Designing a minibinder for a TerB family protein

The site on this target, a TerB family tellurite resistance protein from Zooshikella, poses a mixed chemical problem. Its largely helical surface sets nonpolar side chains, which favor burial, among polar and charged ones, which need water or a partner.

Target sequence: MNTTTHDYIKLATYAVNIFASDGKLNANEFDQLMTIALRDGVVDDDEKRVLTNILNKVRIEEISDELQAKIAQVRDKYSF

Starting binder, 76 residues: GPEEEERLRRERVRVRVIAPGEVETLNMFLTERRIRRLMERITFAVDRIQVTVEGMAWIFTPFGTRVVPEEEAALQ

Predicted complex (target, then binder):
Amino acid sequence: MNTTTHDYIKLATYAVNIFASDGKLNANEFDQLMTIALRDGVVDDDEKRVLTNILNKVRIEEISDELQAKIAQVRDKYSF
Amino acid sequence: GPEEEERLRRERVRVRVIAPGEVETLNMFLTERRIRRLMERITFAVDRIQVTVEGMAWIFTPFGTRVVPEEEAALQ
Repeated sequence: MNTTTHDYIKLATYAVNIFASDGKLNANEFDQLMTIALRDGVVDDDEKRVLTNILNKVRIEEISDELQAKIAQVRDKYSF
Repeated sequence: GPEEEERLRRERVRVRVIAPGEVETLNMFLTERRIRRLMERITFAVDRIQVTVEGMAWIFTPFGTRVVPEEEAALQ
């Protein structure tokens, strides 16, 4: 029996809000995704899968070049 | 446009994000267009995400999506 909150469930829950609006990812939303994912200091495989799926479904062409570069750096750092 | 969409009829949407021994629930009021957008993009389920609209539940898993009456999806 699991009695603890899984970080990936929080990530998926937050992503529902993003997709229910316009699907554009802003810097605050990305920062929040990473805050959730890094709550215990590591990004586990379930969190990596959810983050990858979220980022594949957002409208990346409407994201600033600066935010795109930040996302790429973070994906490289944590391997997702 | 977006302002006109904001004035359209909104439906009550319940979203449950489900993992072993754990459920997160969101209650939302969304226009039909936003409901369709959510449904088209909600493929990131690790275990199960359940979206209930107008008495029907869409159950999303990594292996596919099912649509059932809400009372059938209420089984835990």

All structures and binding outcomes here are computed predictions, not measurements. Each round edits the working design, the best binder so far. Residues belong to the binder unless marked as the target's.

1. Is it true that the E22→L/R37→Q/L38→I/R41→W variant binds about as well as the start? No; it is predicted to bind far worse. Originally, E22 hydrogen-bonds to target H6 and R37 to the backbone of target S21, while L38 and R41 lie against target F19. The variant cannot be placed reliably, so lost hydrogen bonds are only a possible cause.

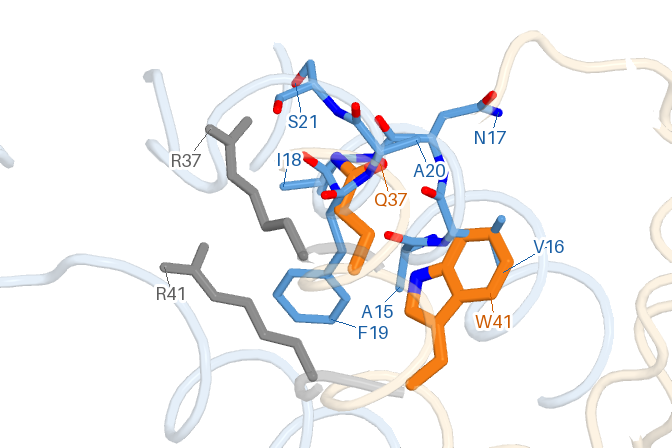
R41→W and R37→Q, laid onto the earlier pose near target F19 and S21, with old side chains gray, new ones orange and target residues blue. Only one of the repeated predictions is pictured each time, with dashes for its possible hydrogen bonds; only those that persist from model to model count as bonds in the text.

2. If the binder carried E32→R/R34→Q/V46→N, would binding strengthen? No, predicted binding weakens greatly. The two helix positions have little target contact, but loop residue 46 leaves target Y8 for target R49, and V17 and L38 each lose a contact. Poorer nonpolar packing may contribute, though no edit is isolated.

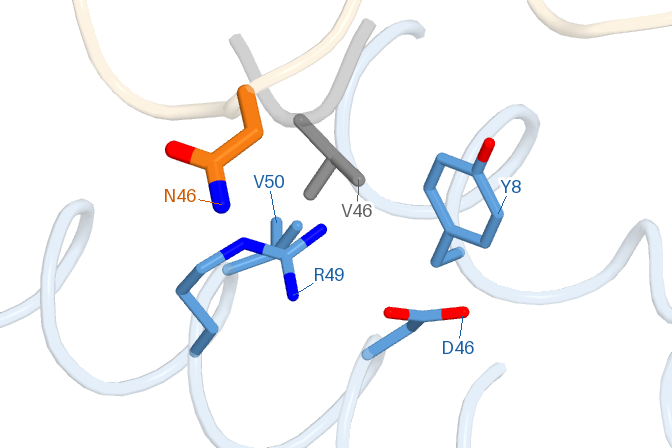
V46→N near target Y8 and R49.

3. What comes of E22→P/L26→Y/R41→L/F44→A? A large drop in predicted binding. Loop residue F44 normally nestles among target A12, A15, V16, F19 and N53. Alanine cannot fill that space, and proline may distort the second strand, but no dependable pose emerges to check either idea.

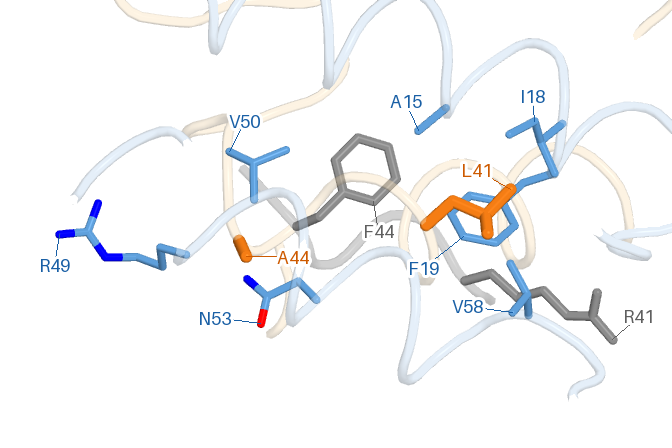
R41→L and F44→A, laid onto the earlier pose near target A15, F19 and N53.

4. Imagine the binder with R10→P/P20→A/E24→D/V46→N. How does its affinity compare? It is predicted to be much lower. E24, on the second strand, forms a salt bridge with target K10 that the shorter aspartate might miss. With the variant's placement uncertain, the cause stays open.

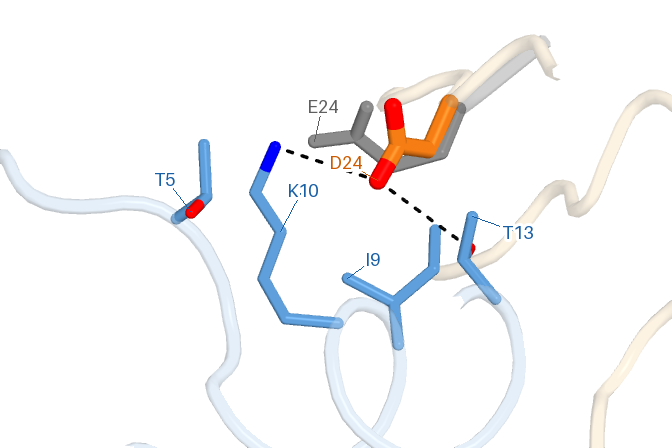
E24→D near target I9, K10 and T13.

5. True or false: E22→L/E24→V/R34→Y leaves binding about equal? False; modelled binding is far worse. Both glutamates touch target I9, which could suit nonpolar replacements, but leucine and valine cannot keep the polar links to target H6 and K10. That loss may matter, although no trustworthy pose shows it.

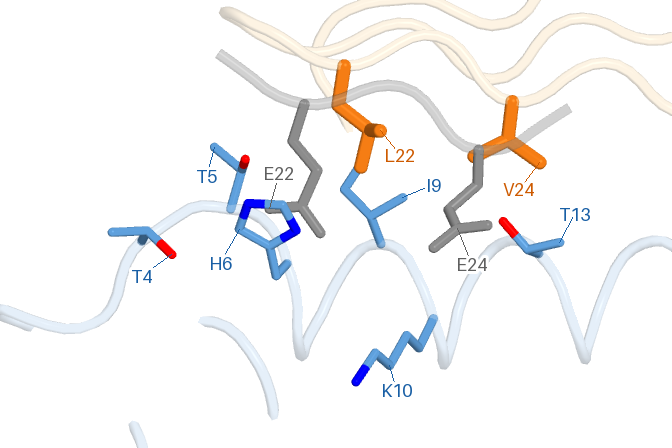
E22→L and E24→V near target H6, I9 and K10.

6. Would E32→R/R34→Q/A45→P/D47→I strengthen binding? Yes, predicted binding improves, and this becomes the working design. A45 had no steady contact, whereas P45 rests on target R49 and N53. I47 trades aspartate's hydrogen bond to target Y8 for nonpolar contact, and R41 and T43 gain backbone hydrogen bonds to target K57. Since the helix edits also appeared in round 2, the loop pair is the likelier cause, perhaps with proline steadying the backbone.

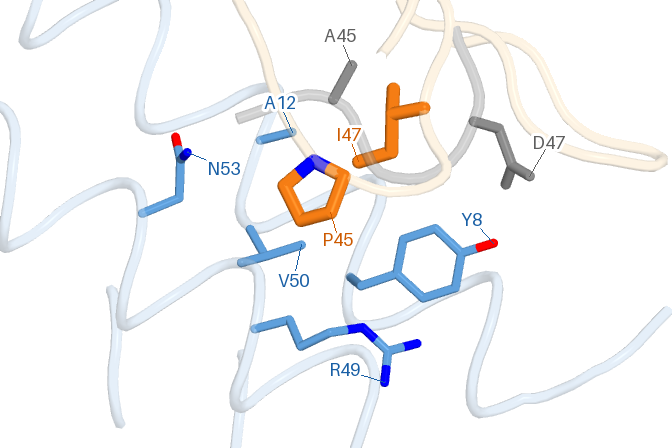
A45→P and D47→I near target Y8, R49 and N53.

7. What is the outcome of V15→Q/M28→F/F44→Y/P45→F? A steep reduction in computed binding. V15 sits against target V16, and F44 occupies a mostly nonpolar patch around target A15 and F19. Added polarity there, or bulk at 28 and 45, could spoil the fit; the new arrangement is unresolved.

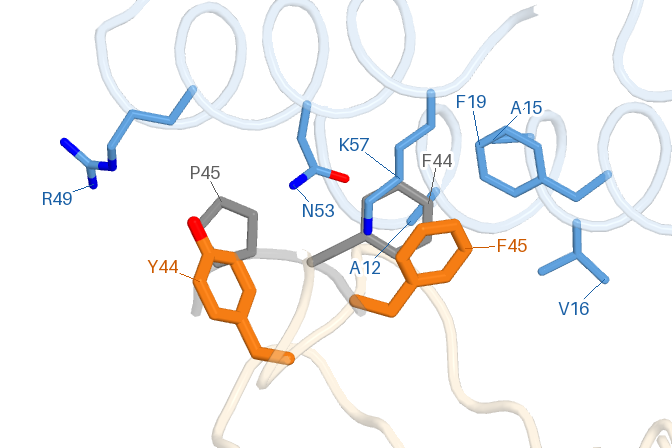
F44→Y and P45→F, laid onto the earlier pose near target A15, F19 and N53.

8. Picture a version differing only by V17→W/A19→W/E22→L. Where does its affinity fall? Far below the working design's, by prediction. All three original strand residues touch target I9. Two tryptophans may be too large for this close approach, though there is no reliable structure to inspect.

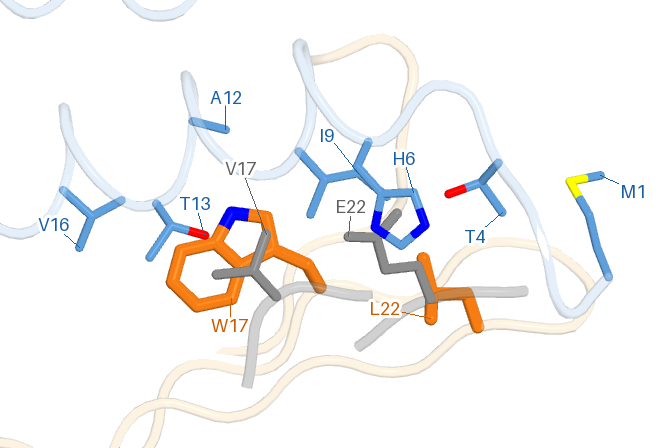
V17→W and E22→L near target H6, I9 and T13.

9. Do the E11→V/V17→I/P20→A/V46→N variant and the working design bind about equally? No; the variant is predicted to bind better, and all four edits are kept. I17 retains target T13 but leaves target I9, A20 and N46 only graze the target, and V11 has no steady contact. T43 gains a hydrogen bond to target K57, while E24 loses its salt bridge. These mixed changes do not clearly explain the gain. V46→N also appeared in two losing rounds, so a failed group does not condemn each member.

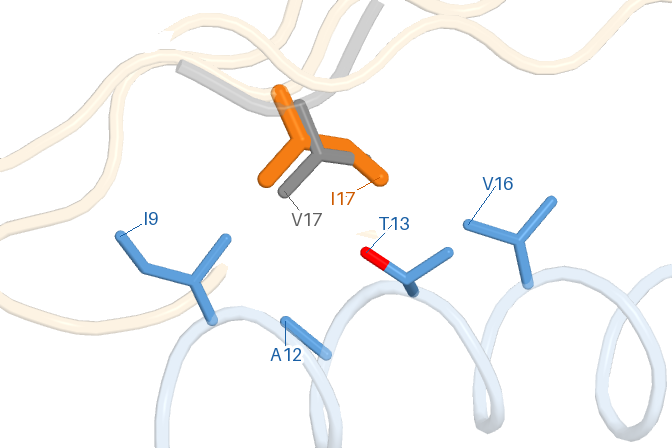
V17→I near target I9 and T13.

10. With I17→L/L38→F/F44→A/P45→I, would the binder hold tighter? No, it is expected to bind much more weakly. A44 gives up target A12, A15 and F19, and I45 moves onto them. Although L17 and F38 broaden their contacts, R37 and R41 lose hydrogen bonds. The rearranged loop seems a poor substitute for the seated ring.

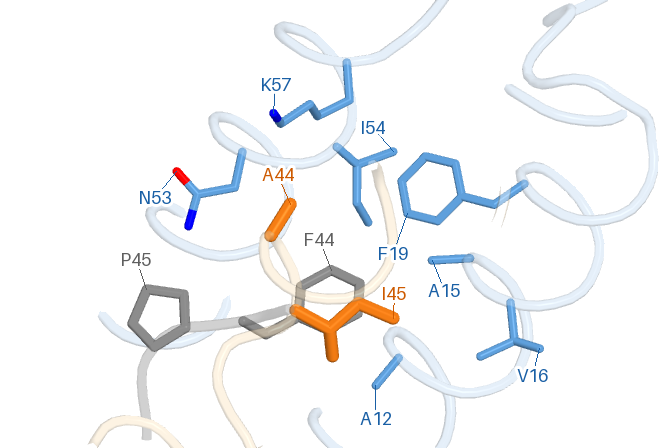
F44→A and P45→I near target A12, A15 and F19.

11. What does R37→G/R41→N/F44→L/I47→V do to binding? The prediction is a large reduction. N41 and V47 largely preserve their contacts, but G37 loses the hydrogen bond to target S21, and L44 reaches only target A12 and N53. Leucine, though nonpolar, may lack the reach and flat face this patch suits.

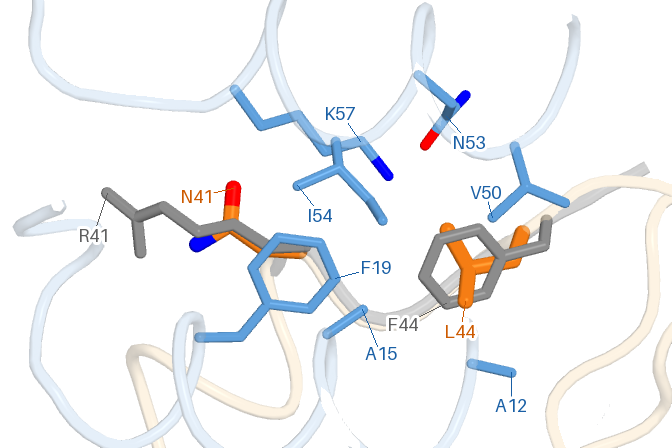
F44→L and R41→N near target A12, F19 and K57.

12. Suppose the binder carries I17→T/L26→S/T43→Q/F44→D. How does affinity compare? Computed affinity is far lower. T17 and D44 hydrogen-bond to target T13 and N53 respectively, but the ring's packing disappears and S26 loses target V16. The new polar bonds apparently cannot repay the lost nonpolar burial.

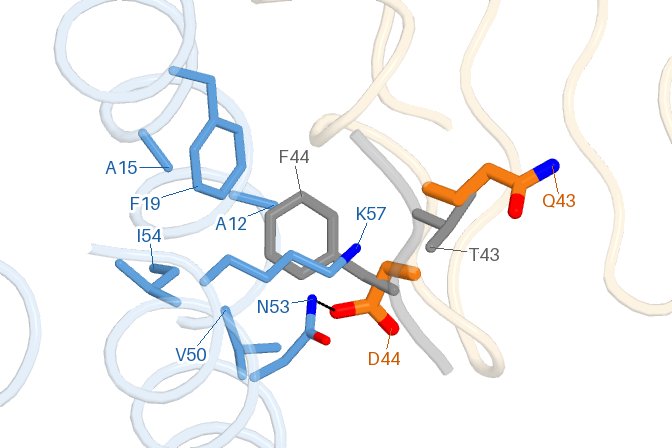
F44→D and T43→Q near target F19, N53 and K57.

13. True or false: V15→F/E22→D/R41→Y/F44→L binds about as well as the working design? False; predicted binding is far worse. The edits alter two partners of target F19, shorten the side chain reaching target H6 and add bulk beside target V16. Without a credible pose, these effects cannot be separated.

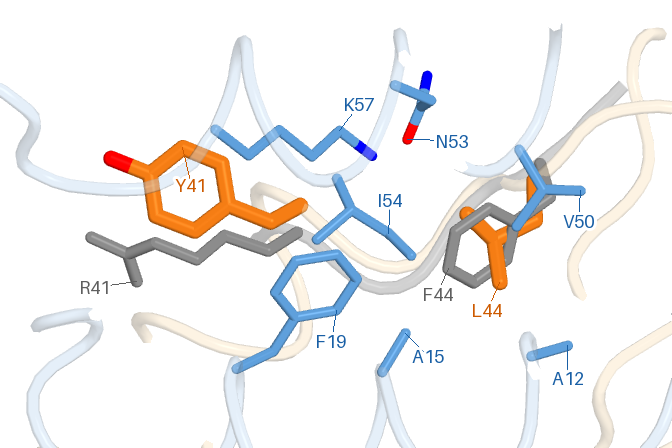
F44→L and R41→Y near target A15, F19 and K57.

14. Would binding get stronger with I49→T/Q50→E/E71→A? Yes, it is predicted to, and these edits join the working design. None of these positions, in the third strand and third helix, steadily touches the target before or after. Elsewhere, L38 gains target F19 and P45 gains target R49 and V50, while F44 and T43 shed some contacts. The effect is presumably indirect.

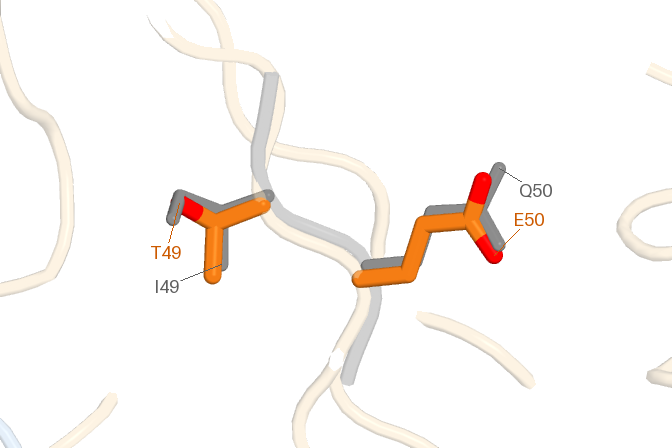
I49→T and Q50→E, with no target residue close enough to draw.

15. What follows from L38→F/P45→L/I47→V? A sharp fall in modelled binding. L45 abandons proline's partners, target R49, V50 and N53, for target A12, and F38 loses target A20. Backbone hydrogen bonds from R41 to target K57 and T43 to target N53 also go, suggesting a displaced loop.

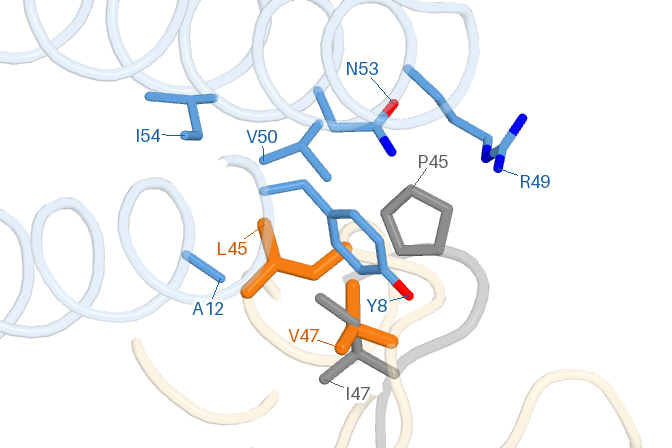
P45→L and I47→V near target Y8, A12 and N53.

16. Imagine changing only E24→R/R37→E/N46→S/I47→V. How does affinity respond? Predicted affinity is roughly unchanged, so the working design stays. R24 gains packing but approaches the like-charged target K10, E37 exchanges the bond to target S21 for a salt bridge with target R59, and V47 still covers target Y8. Gains and losses may cancel.

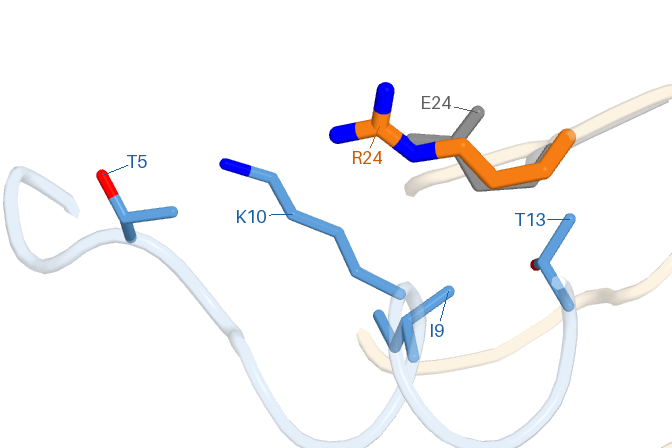
E24→R near target I9, K10 and T13.

17. Is the E22→N/L26→F/R37→W/F44→R variant about equal to the working design? No; it is predicted to bind far worse. N22 and F26 keep their predecessors' partners, and W37 lies across target A20, S21 and D22. R44, however, leaves target A12, A15 and F19, plausibly because burying a charge there is costly.

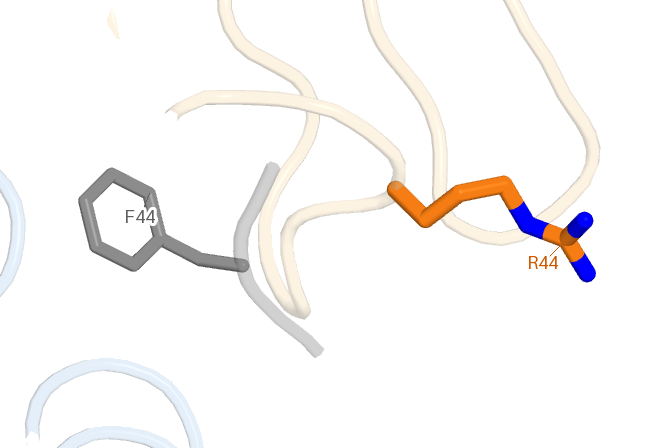
F44→R, with the old binder laid onto the new pose and no target residue close enough to draw.

The best design combines the edits of rounds 6, 9 and 14. It has a confidently modelled interface and is predicted to bind far better than the start.

Final sequence: GPEEEERLRRVRVRVRIIAAGEVETLNMFLTRRQIRRLMERITFPNIRTEVTVEGMAWIFTPFGTRVVPEAEAALQ

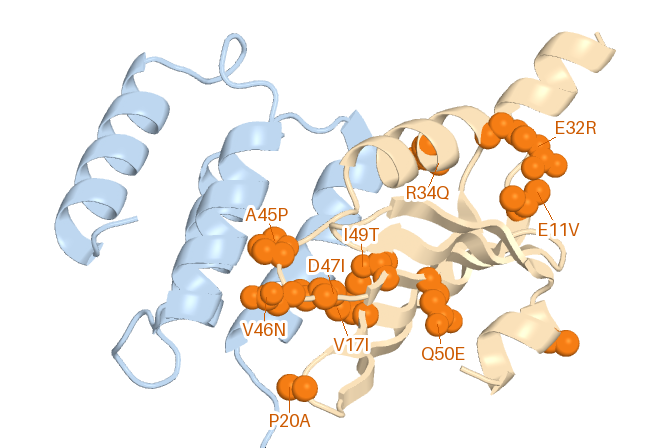
The final complex, with the target pale blue, the binder pale orange and side chains that differ from the start as orange spheres.

For this target, the predictions favor a loop with phenylalanine at 44 against target A12, A15 and F19, proline at 45 against target R49, V50 and N53, and a branched nonpolar residue at 47 on target Y8. Backbone hydrogen bonds from R41 and T43 support it at target K57, and from T43 at target N53. Around the loop, they favor small to medium nonpolar side chains at 15, 17, 19, 26, 28, 30, 38 and 42, covering the target helix from Y8 to A20, with E22 bonding to target H6. Positions 24 and 37 appear to tolerate a joint charge reversal.

The predictions argue against replacing F44 or P45, crowding the strands or position 38 with aromatic rings, and making position 22 nonpolar. Each of those edits came with others, so the firmest lesson is the most repeated one: every variant lacking F44 is predicted to bind far worse.